Target, nodulation protein A (possibly a single domain of it): MRSQVRWRLCWENELQLSDHIELAEFFRRTYGPTGAFNAKPFEGSRSWAGARPEFRAIAYDSSGIAAHMGLLRRFIKIDGADLLVAELGLYGIRRDLEGLGISSSLRVVRPVLQELGVPFGFGTVRPALHKHVARLGRGGLLVVKSGIRVRSTLRDALLDKPPTRIDDALVVVLPVGRPISDWPAGEMIDRNGAEL

Starting binder, a 124-residue nanobody: QVQLQESGGGLVQAGESLRLSCAASGGTSSIYVMGWFRQAPGKEREFVASIGRNGLPYYAMDFVKGRFTISRDNSKNTLYLQMNSLKPEDTAVYYCAADRSRIVDSPNNEYAYWGQGTQVTVSS

Co-folded model of the target and the binder:
């Protein structure tokens, strides 16, 4: 039987305390014991781990929150050049759902990216999702880049040189306002902040 | 108390554009989501697109493929649908709907307020 979900699209400043509590519980259930994150970042009402999203796509069913994708516009640096992207991340899906996945979340978010006028969507993919994302890449939904190193801030701080970390990453690119040929060739990306 | 009035429909040739408007009045502070639906002859009414007070759009999956753009002007309480590259299969009565819900993909039977509809006819 196909799950019926309903989507809410909202700016971060539209969320109430009760929304944050519900989202934090959703992330504790979806990220915690399954190994993606430990559950501690999502205690109480904290519904983010690294960078805070500016926008959320939230799916609901009769049991509550079913799926989530966050978005944050930012300038990243590739090979010395600044590039505007919409970073997509903080992805989650409840384990009991069929037919709802990354592709459903991307379908919902793509018109928002177009409305915002960004040239590209951008994200990094944890290893558990590499095979699934590769399939979406062959289907033309997104472009997958390997061999990329990504620098991220470890925490938000008002420091001149906050602590950073460099990770090998599978990078996804969504061409939105510009073709993939405009994506810079560099293999080192500075996220200029914490991971979404 | 909320009243919705569509305008901008008419007869056009295939490939042309139309812009539909829907003016909301009466108690509009309770409206959050507004949307467009359409009903072709002999078919069920179908969802086209919706947009929250926050300006974030949502579109039906397979029916509009980038040809339609929803927008709204909150200062005028007016919803718009820009329809480009029109095809004969776009011929339908287009309805404006509104609701207090923050859900953007609600079924048509869950919207509280409806307009009377405006006819769009696309000739080949």
């Amino acid at each position: 039987m196909r799950s019926q979900v309903r989507w809410r699209l909202c700016w971060e400043n539209e969320l109430q305390l009760s929304d944050h509590i519900e989202l934090a519980e959703f992330f504790r259930r979806t990220y915690g014991p399954t190994g993606a994150f430990n559950a501690k970042p999502f205690e109480g009402s904290r519904s983010w781990a690294g960078a805070r999203p500016e926008f959320r796509a939230i799916a609901y069913d009769s049991s509550g929150i079913a799926a989530h994708m966050g978005l944050l516009r930012r300038f990243i640096k590739i090979d010395g050049a600044d590039l505007l992207v919409a970073e997509l991340g903080l992805y989650g899906i409840r384990r009991d759902l069929e037919g709802l996945g990354i592709s459903s979340s991307l379908r919902v978010v793509r018109p928002v990216l177009q409305e915002l006028g960004v040239p590209f969507g951008f994200g990094t993919v944890r290893p558990a999702l590499h095979k699934h994302v590769a399939r979406l890449g062959r289907g033309g939904l997104l472009v997958v880049k390997s061999g990329i190193r990504v620098r991220s801030t470890l925490r938000d701080a008002l420091l001149d040189k906050p602590p950073t970390r460099i990770d090998d990453a599978l990078v996804v690119v969504l061409p939105v306002g510009r073709p993939i040929s405009d994506w810079p060739a560099g293999e080192m990306i500075d996220r200029n902040g914490a991971e979404l | 108390q909320v009243q919705l009035q569509e305008s901008g429909g008419g007869l056009v040739q295939a490939g042309e554009s139309l812009r539909l408007s829907c003016a909301a009045s009466g108690g509009t502070s309770s409206i959050y989501v507004m949307g467009w639906f359409r009903q072709a002859p002999g078919k069920e009414r179908e969802f086209v697109a919706s947009i929250g007070r926050n300006g974030l759009p949502y579109y039906a999956m397979d029916f509009v493929k980038g040809r339609f753009t929803i927008s709204r002007d909150n200062s005028k309480n007016t919803l718009y649908l820009q329809m480009n590259s029109l095809k004969p299969e776009d011929t339908a009565v287009y309805y404006c709907a509104a609701d207090r819900s923050r859900i953007v993909d609600s079924p048509n039977n869950e919207y509280a307020y409806w307009g009377q509809g405006t006819q769009v006819t696309v000739s080949s």

Residues are numbered sequentially along each chain, not by an antibody scheme. The site comprised the target's strand from R6 to W11, the loop just before it, F55 and Y60 on strands, and helical residues including E14 and a stretch from R107 to E115. All structures and binding effects here were computed and, however reasonable, remain unmeasured predictions.

In the starting model, the nanobody's CDR3 ran along the target's R6 to L9, CDR2 covered the area between the target's L9, W11 and helical stretch, and CDR1 reached the target's E14. Each step mutated the best design so far, the incumbent, and was compared with it.

## Step 1: S106D

S106D, in CDR3, ranked far worse. The serine had made no consistent contact with the target, and the mutant could not be placed with confidence. An aspartate might seem a natural partner for the target's nearby R6, but it also followed the binder's D105, and adjacent negative charges may have disturbed the loop. The contacts alone gave no explanation.

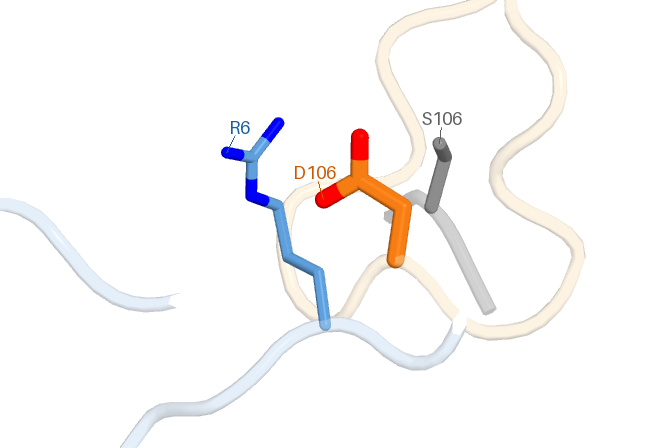
S106D near the target's R6, with the old side chain in gray, the new one in orange and target residues in blue. These views use one predicted model apiece and draw its polar contacts as dashes; only those that persist from model to model count as bonds in the text.

## Step 2: L56I

L56I, in CDR2, was predicted to be deleterious. The leucine had nestled among the target's L9, C10, W11, F55 and V112, a largely hydrophobic patch, and with isoleucine no reliable binding mode emerged. The two are equal in size and similarly hydrophobic, so shape probably mattered: isoleucine branches next to the backbone and may fill this space less well.

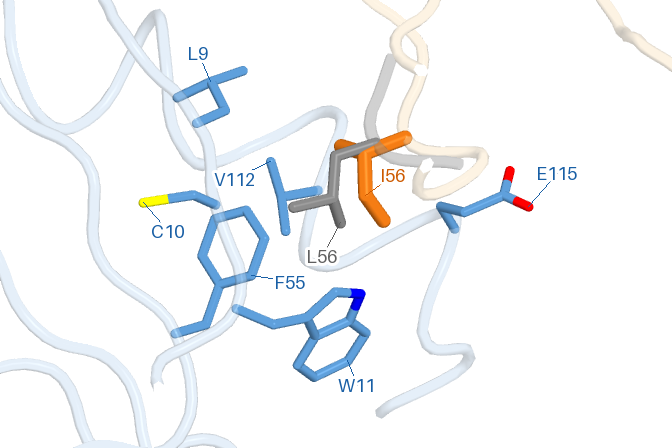
L56I with the target's L9, C10, W11, F55, V112 and E115.

## Step 3: Y58D/D105E

Y58D/D105E made the binder much less likely to bind, by the model. In CDR2, Y58 had lain against the target's L9 and V108 and hydrogen-bonded to R107. In CDR3, D105 had contacted the target's R6 and W7, bonding to the W7 backbone. The mutant's placement was uncertain. Replacing an aromatic ring with a charge beside hydrophobic residues could be costly, as could lengthening the acid at 105, but the effects were not separable.

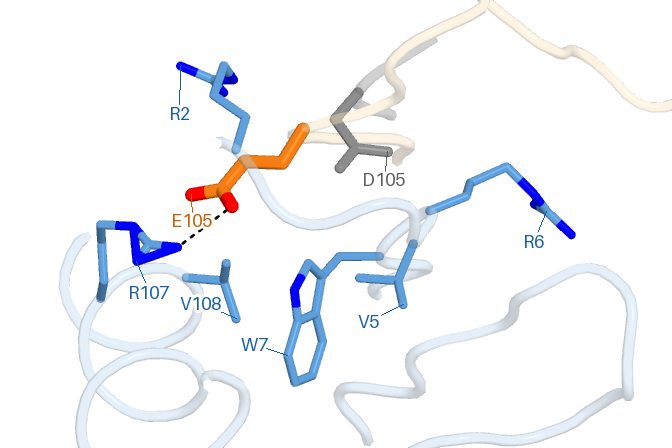
D105E with the target's R2, V5, R6, W7, R107 and V108.

## Step 4: N54T

With N54T, in CDR2, predicted binding was far weaker. The asparagine had hydrogen-bonded to the target's L9 backbone and to E14, while its own backbone bonded to W11. No dependable complex was obtained with threonine. Its shorter, branched side chain presumably could not reproduce a network built on an amide that both donates and accepts hydrogen bonds.

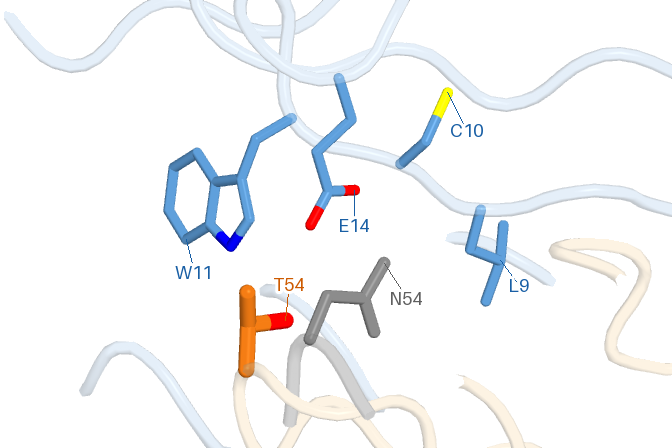
N54T with the target's L9, C10, W11 and E14.

## Step 5: D105Y/A112D

D105Y/A112D, both in CDR3, ranked far better and became the incumbent. Where D105 had bonded to the backbone of the target's W7, Y105 made a main-chain to main-chain hydrogen bond with it and rested against the tryptophan, giving up contact with R6. The binder's S106 now met the target's R6, and P107 met Q4. Position 112 made no lasting contact as either alanine or aspartate.

The gain came despite the loss of the binder's Y58 hydrogen bond to R107 and of its salt bridges from R102 to E14 and E110 to R6. A better fit along the strand edge is a plausible reason, though neither mutation was tested alone.

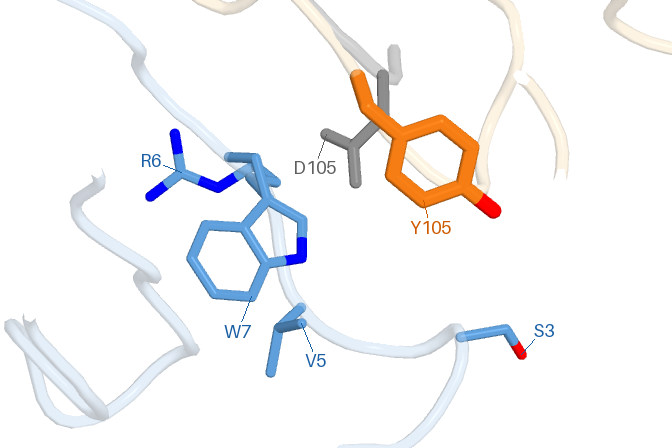
D105Y with the target's S3, V5, R6 and W7.

## Step 6: P57R

P57R, in CDR2, was predicted to be strongly deleterious. The proline had only grazed the target's L9, P111, V112 and E115, yet the mutant had no trustworthy placement. Although arginine could in principle pair with E115, proline restricts the backbone, and its value may have been in holding the neighboring L56 and Y58 in position.

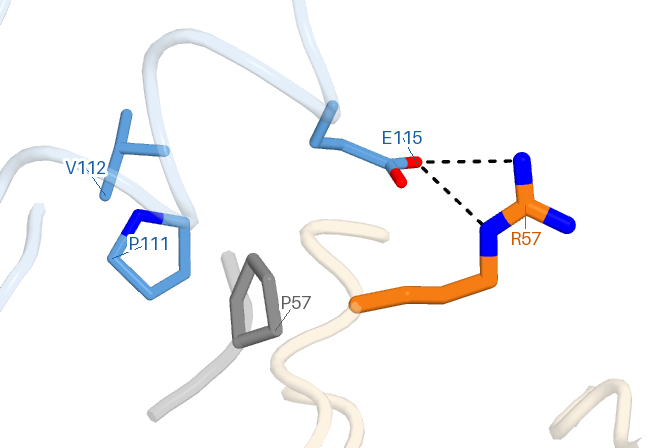
P57R with the target's P111, V112 and E115.

## Step 7: L56F/P57K

The modelled interface deteriorated sharply with L56F/P57K. F56 kept the leucine's contacts with the target's W11, F55 and V112 and added E115, but no longer reached L9 or C10. K57 merely brushed E115.

The whole binder shifted: its Y58 left the target's W7 and engaged V108, P111 and V112 on the helix, while N54 lost its bonds to L9 and W11. The larger ring, the missing proline or both may have pulled CDR2 off the strand.

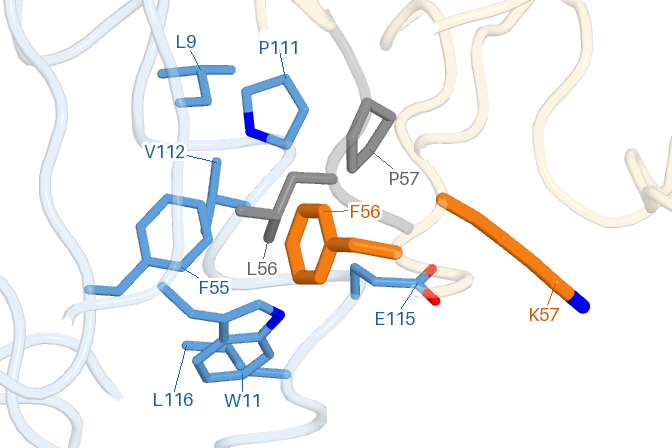
L56F/P57K with the target's L9, W11, F55, P111, V112, E115 and L116.

## Step 8: V104I

V104I, in CDR3, ranked worse. Like valine, isoleucine made a backbone hydrogen bond with the target's W7 and sat against W7 and L9. The difference appeared at the binder's Y58, which regained its bond to R107 but lost contact with W7 and L9. The extra carbon may have crowded the tyrosine off a surface the two residues shared.

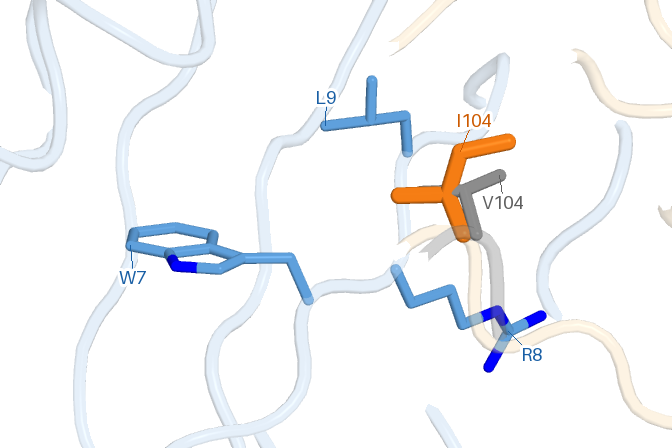
V104I with the target's W7, R8 and L9.

## Step 9: L56V/Y59R

By the model, L56V/Y59R was far less likely to bind. L56 had occupied its hydrophobic patch and Y59, also in CDR2, had leaned on the target's P111. The mutant's position could not be established. Valine is shorter than leucine and shares isoleucine's early branch, while arginine would bring positive charge near the target's R107. Either could have contributed.

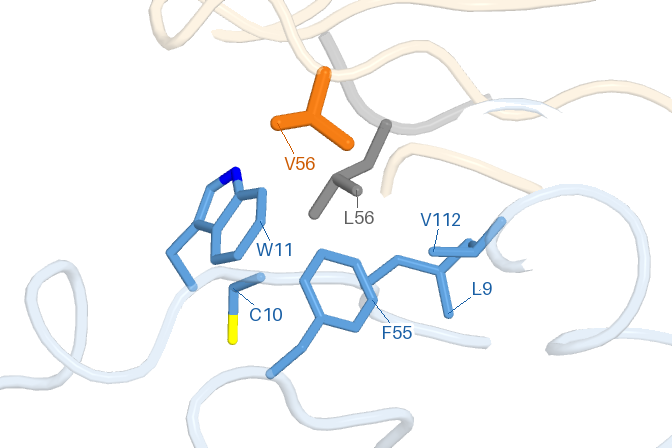
L56V with the target's L9, C10, W11, F55 and V112.

## Step 10: Y32D

Y32D, in CDR1, was predicted to be neutral, and the incumbent stayed. The tyrosine's hydrogen bond to the target's E14 disappeared, and aspartate found no regular partner. Elsewhere, the binder's I103 gained contact with the target's W7, while Y58 lost W7 and L9. The bond to E14 thus looked dispensable, at least in this variant.

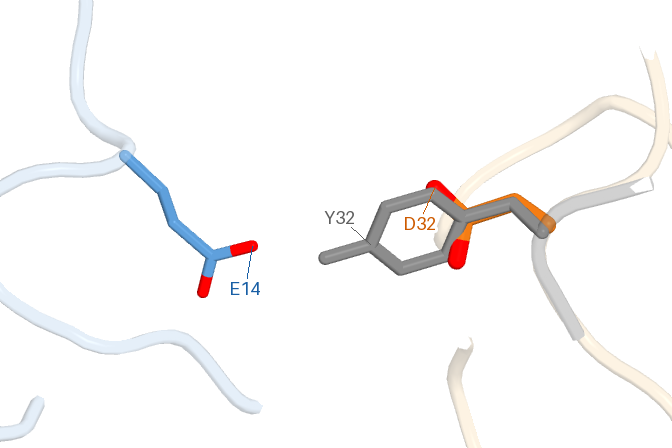
Y32D with the target's E14.

## Step 11: N108Y/E110D

Predicted binding was much weaker with N108Y/E110D, both in CDR3. Neither original residue had steadily contacted the target in the incumbent, whereas Y108 lay against the target's R6 and D110 formed a salt bridge with it. These apparently favorable additions did not explain the result, although a cost to the loop's own conformation is conceivable.

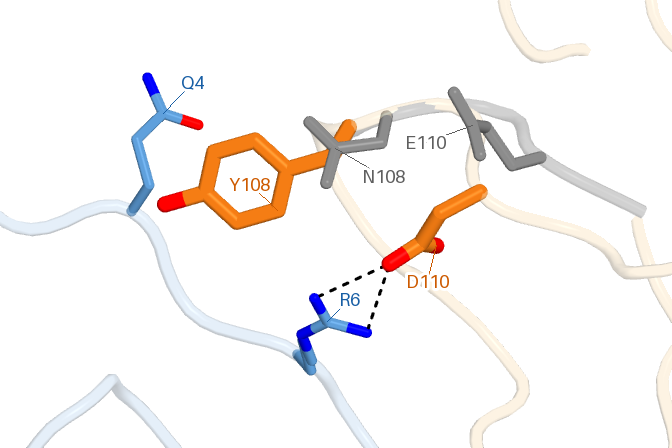
N108Y/E110D with the target's Q4 and R6.

## Step 12: Y58H/R102K

Y58H/R102K ranked far below the incumbent. Y58 had covered the target's W7, L9 and V108, while R102, in CDR3, had sat near the like-charged R8. The model could not settle on a complex. Histidine offers a smaller, more polar ring to that hydrophobic surface, and lysine retains the possible repulsion, but neither mutation could be blamed individually.

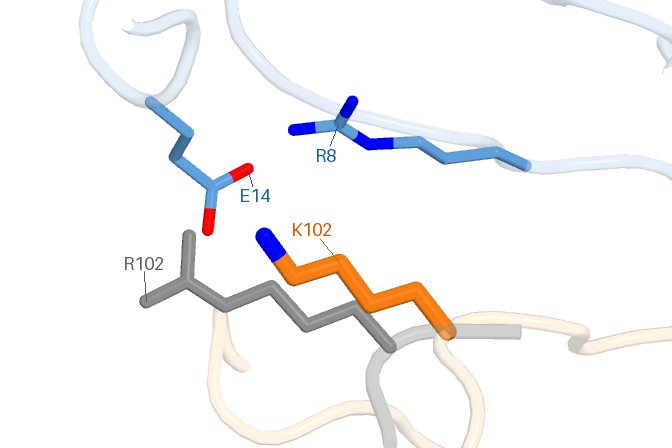
R102K with the target's R8 and E14.

## Step 13: G55R

G55R, in CDR2, was predicted to be beneficial and was carried forward in the new incumbent. Glycine and arginine alike made only glancing contact with the target's E115, so direct contacts did not account for the gain. Longer-range attraction to that glutamate, or a less flexible loop, might have helped.

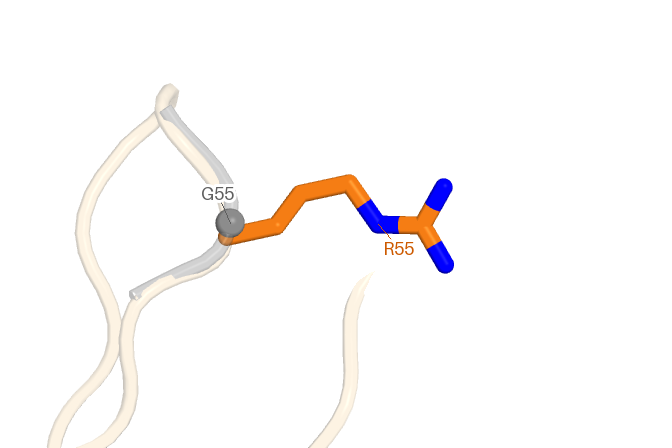
G55R, with no target residue close enough to be drawn.

## Step 14: L56F/Y58L

L56F/Y58L made the modelled interface deteriorate greatly. In the incumbent, L56 filled its usual patch, and Y58 contacted the target's W7, L9 and V108 and again bonded to R107. No credible placement survived the changes. Both positions stayed hydrophobic, which suggested that shape, and perhaps the tyrosine hydroxyl, mattered too.

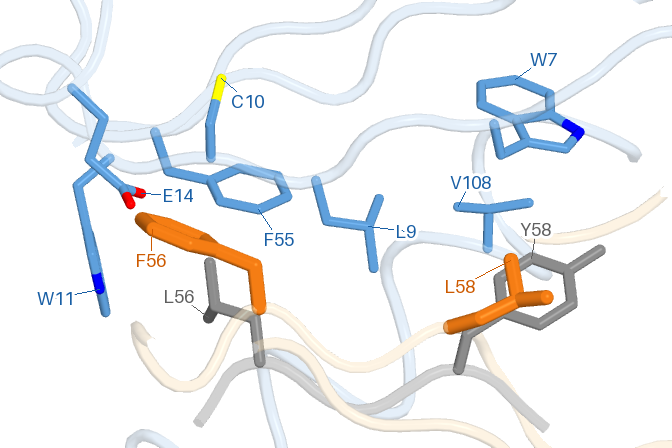
L56F/Y58L, laid onto the earlier design's pose, with the target's W7, L9, C10, W11, E14, F55 and V108.

## Step 15: Y32Q

Y32Q ranked far worse. Glutamine lost the tyrosine's hydrogen bond to the target's E14 and made no stable contact in its place. Because Y32D had lost the same bond without penalty, albeit before G55R was present, that loss alone did not explain the outcome.

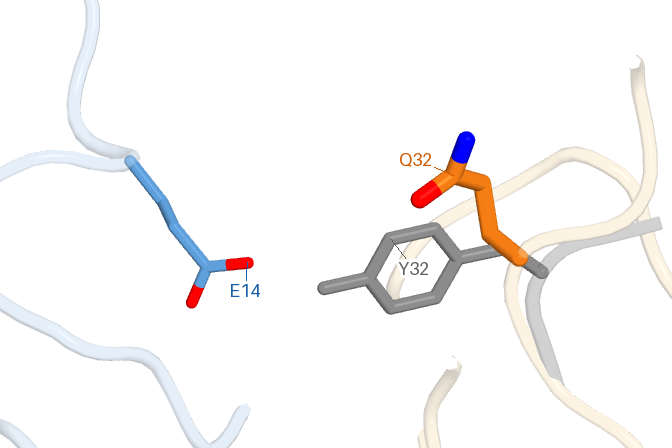
Y32Q with the target's E14.

## The resulting design

The best design was that of step 13, carrying G55R/D105Y/A112D. It ranked far better than the start, and its interface was predicted with confidence.

Final sequence: QVQLQESGGGLVQAGESLRLSCAASGGTSSIYVMGWFRQAPGKEREFVASIGRNRLPYYAMDFVKGRFTISRDNSKNTLYLQMNSLKPEDTAVYYCAADRSRIVYSPNNEYDYWGQGTQVTVSS

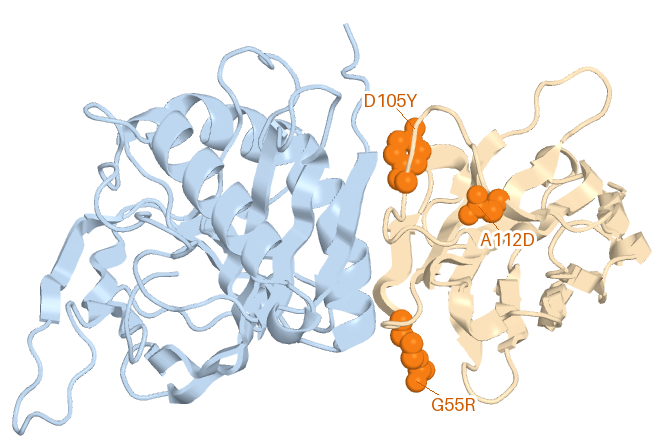
The final complex, with the target in pale blue, the binder in pale orange and side chains that differ from the start as orange spheres.

## What this target wants

The predictions favored a close fit along the target's R6 to W11 strand. In the binder's CDR3, V104 and Y105 paired their backbones with the target's W7, flanked by I103, S106 and P107. Valine was preferred to isoleucine at 104, and tyrosine at 105 was favored in company with D112.

In CDR2, the predictions favored an amide at 54 for the target's L9 backbone and E14, leucine at 56 for the hydrophobic patch, proline at 57, and tyrosine at 58 over W7, L9 and V108, although 58 was never mutated alone. Arginine was preferred to glycine at 55, for reasons that stayed unclear.

The predictions argued against reshaping these closely fitted residues, even conservatively, and against aspartate at 106 or glutamine at 32. They also gave little reason to chase salt bridges: the largest gain came as such pairs were lost, and a variant that restored one to the target's R6 ranked far worse.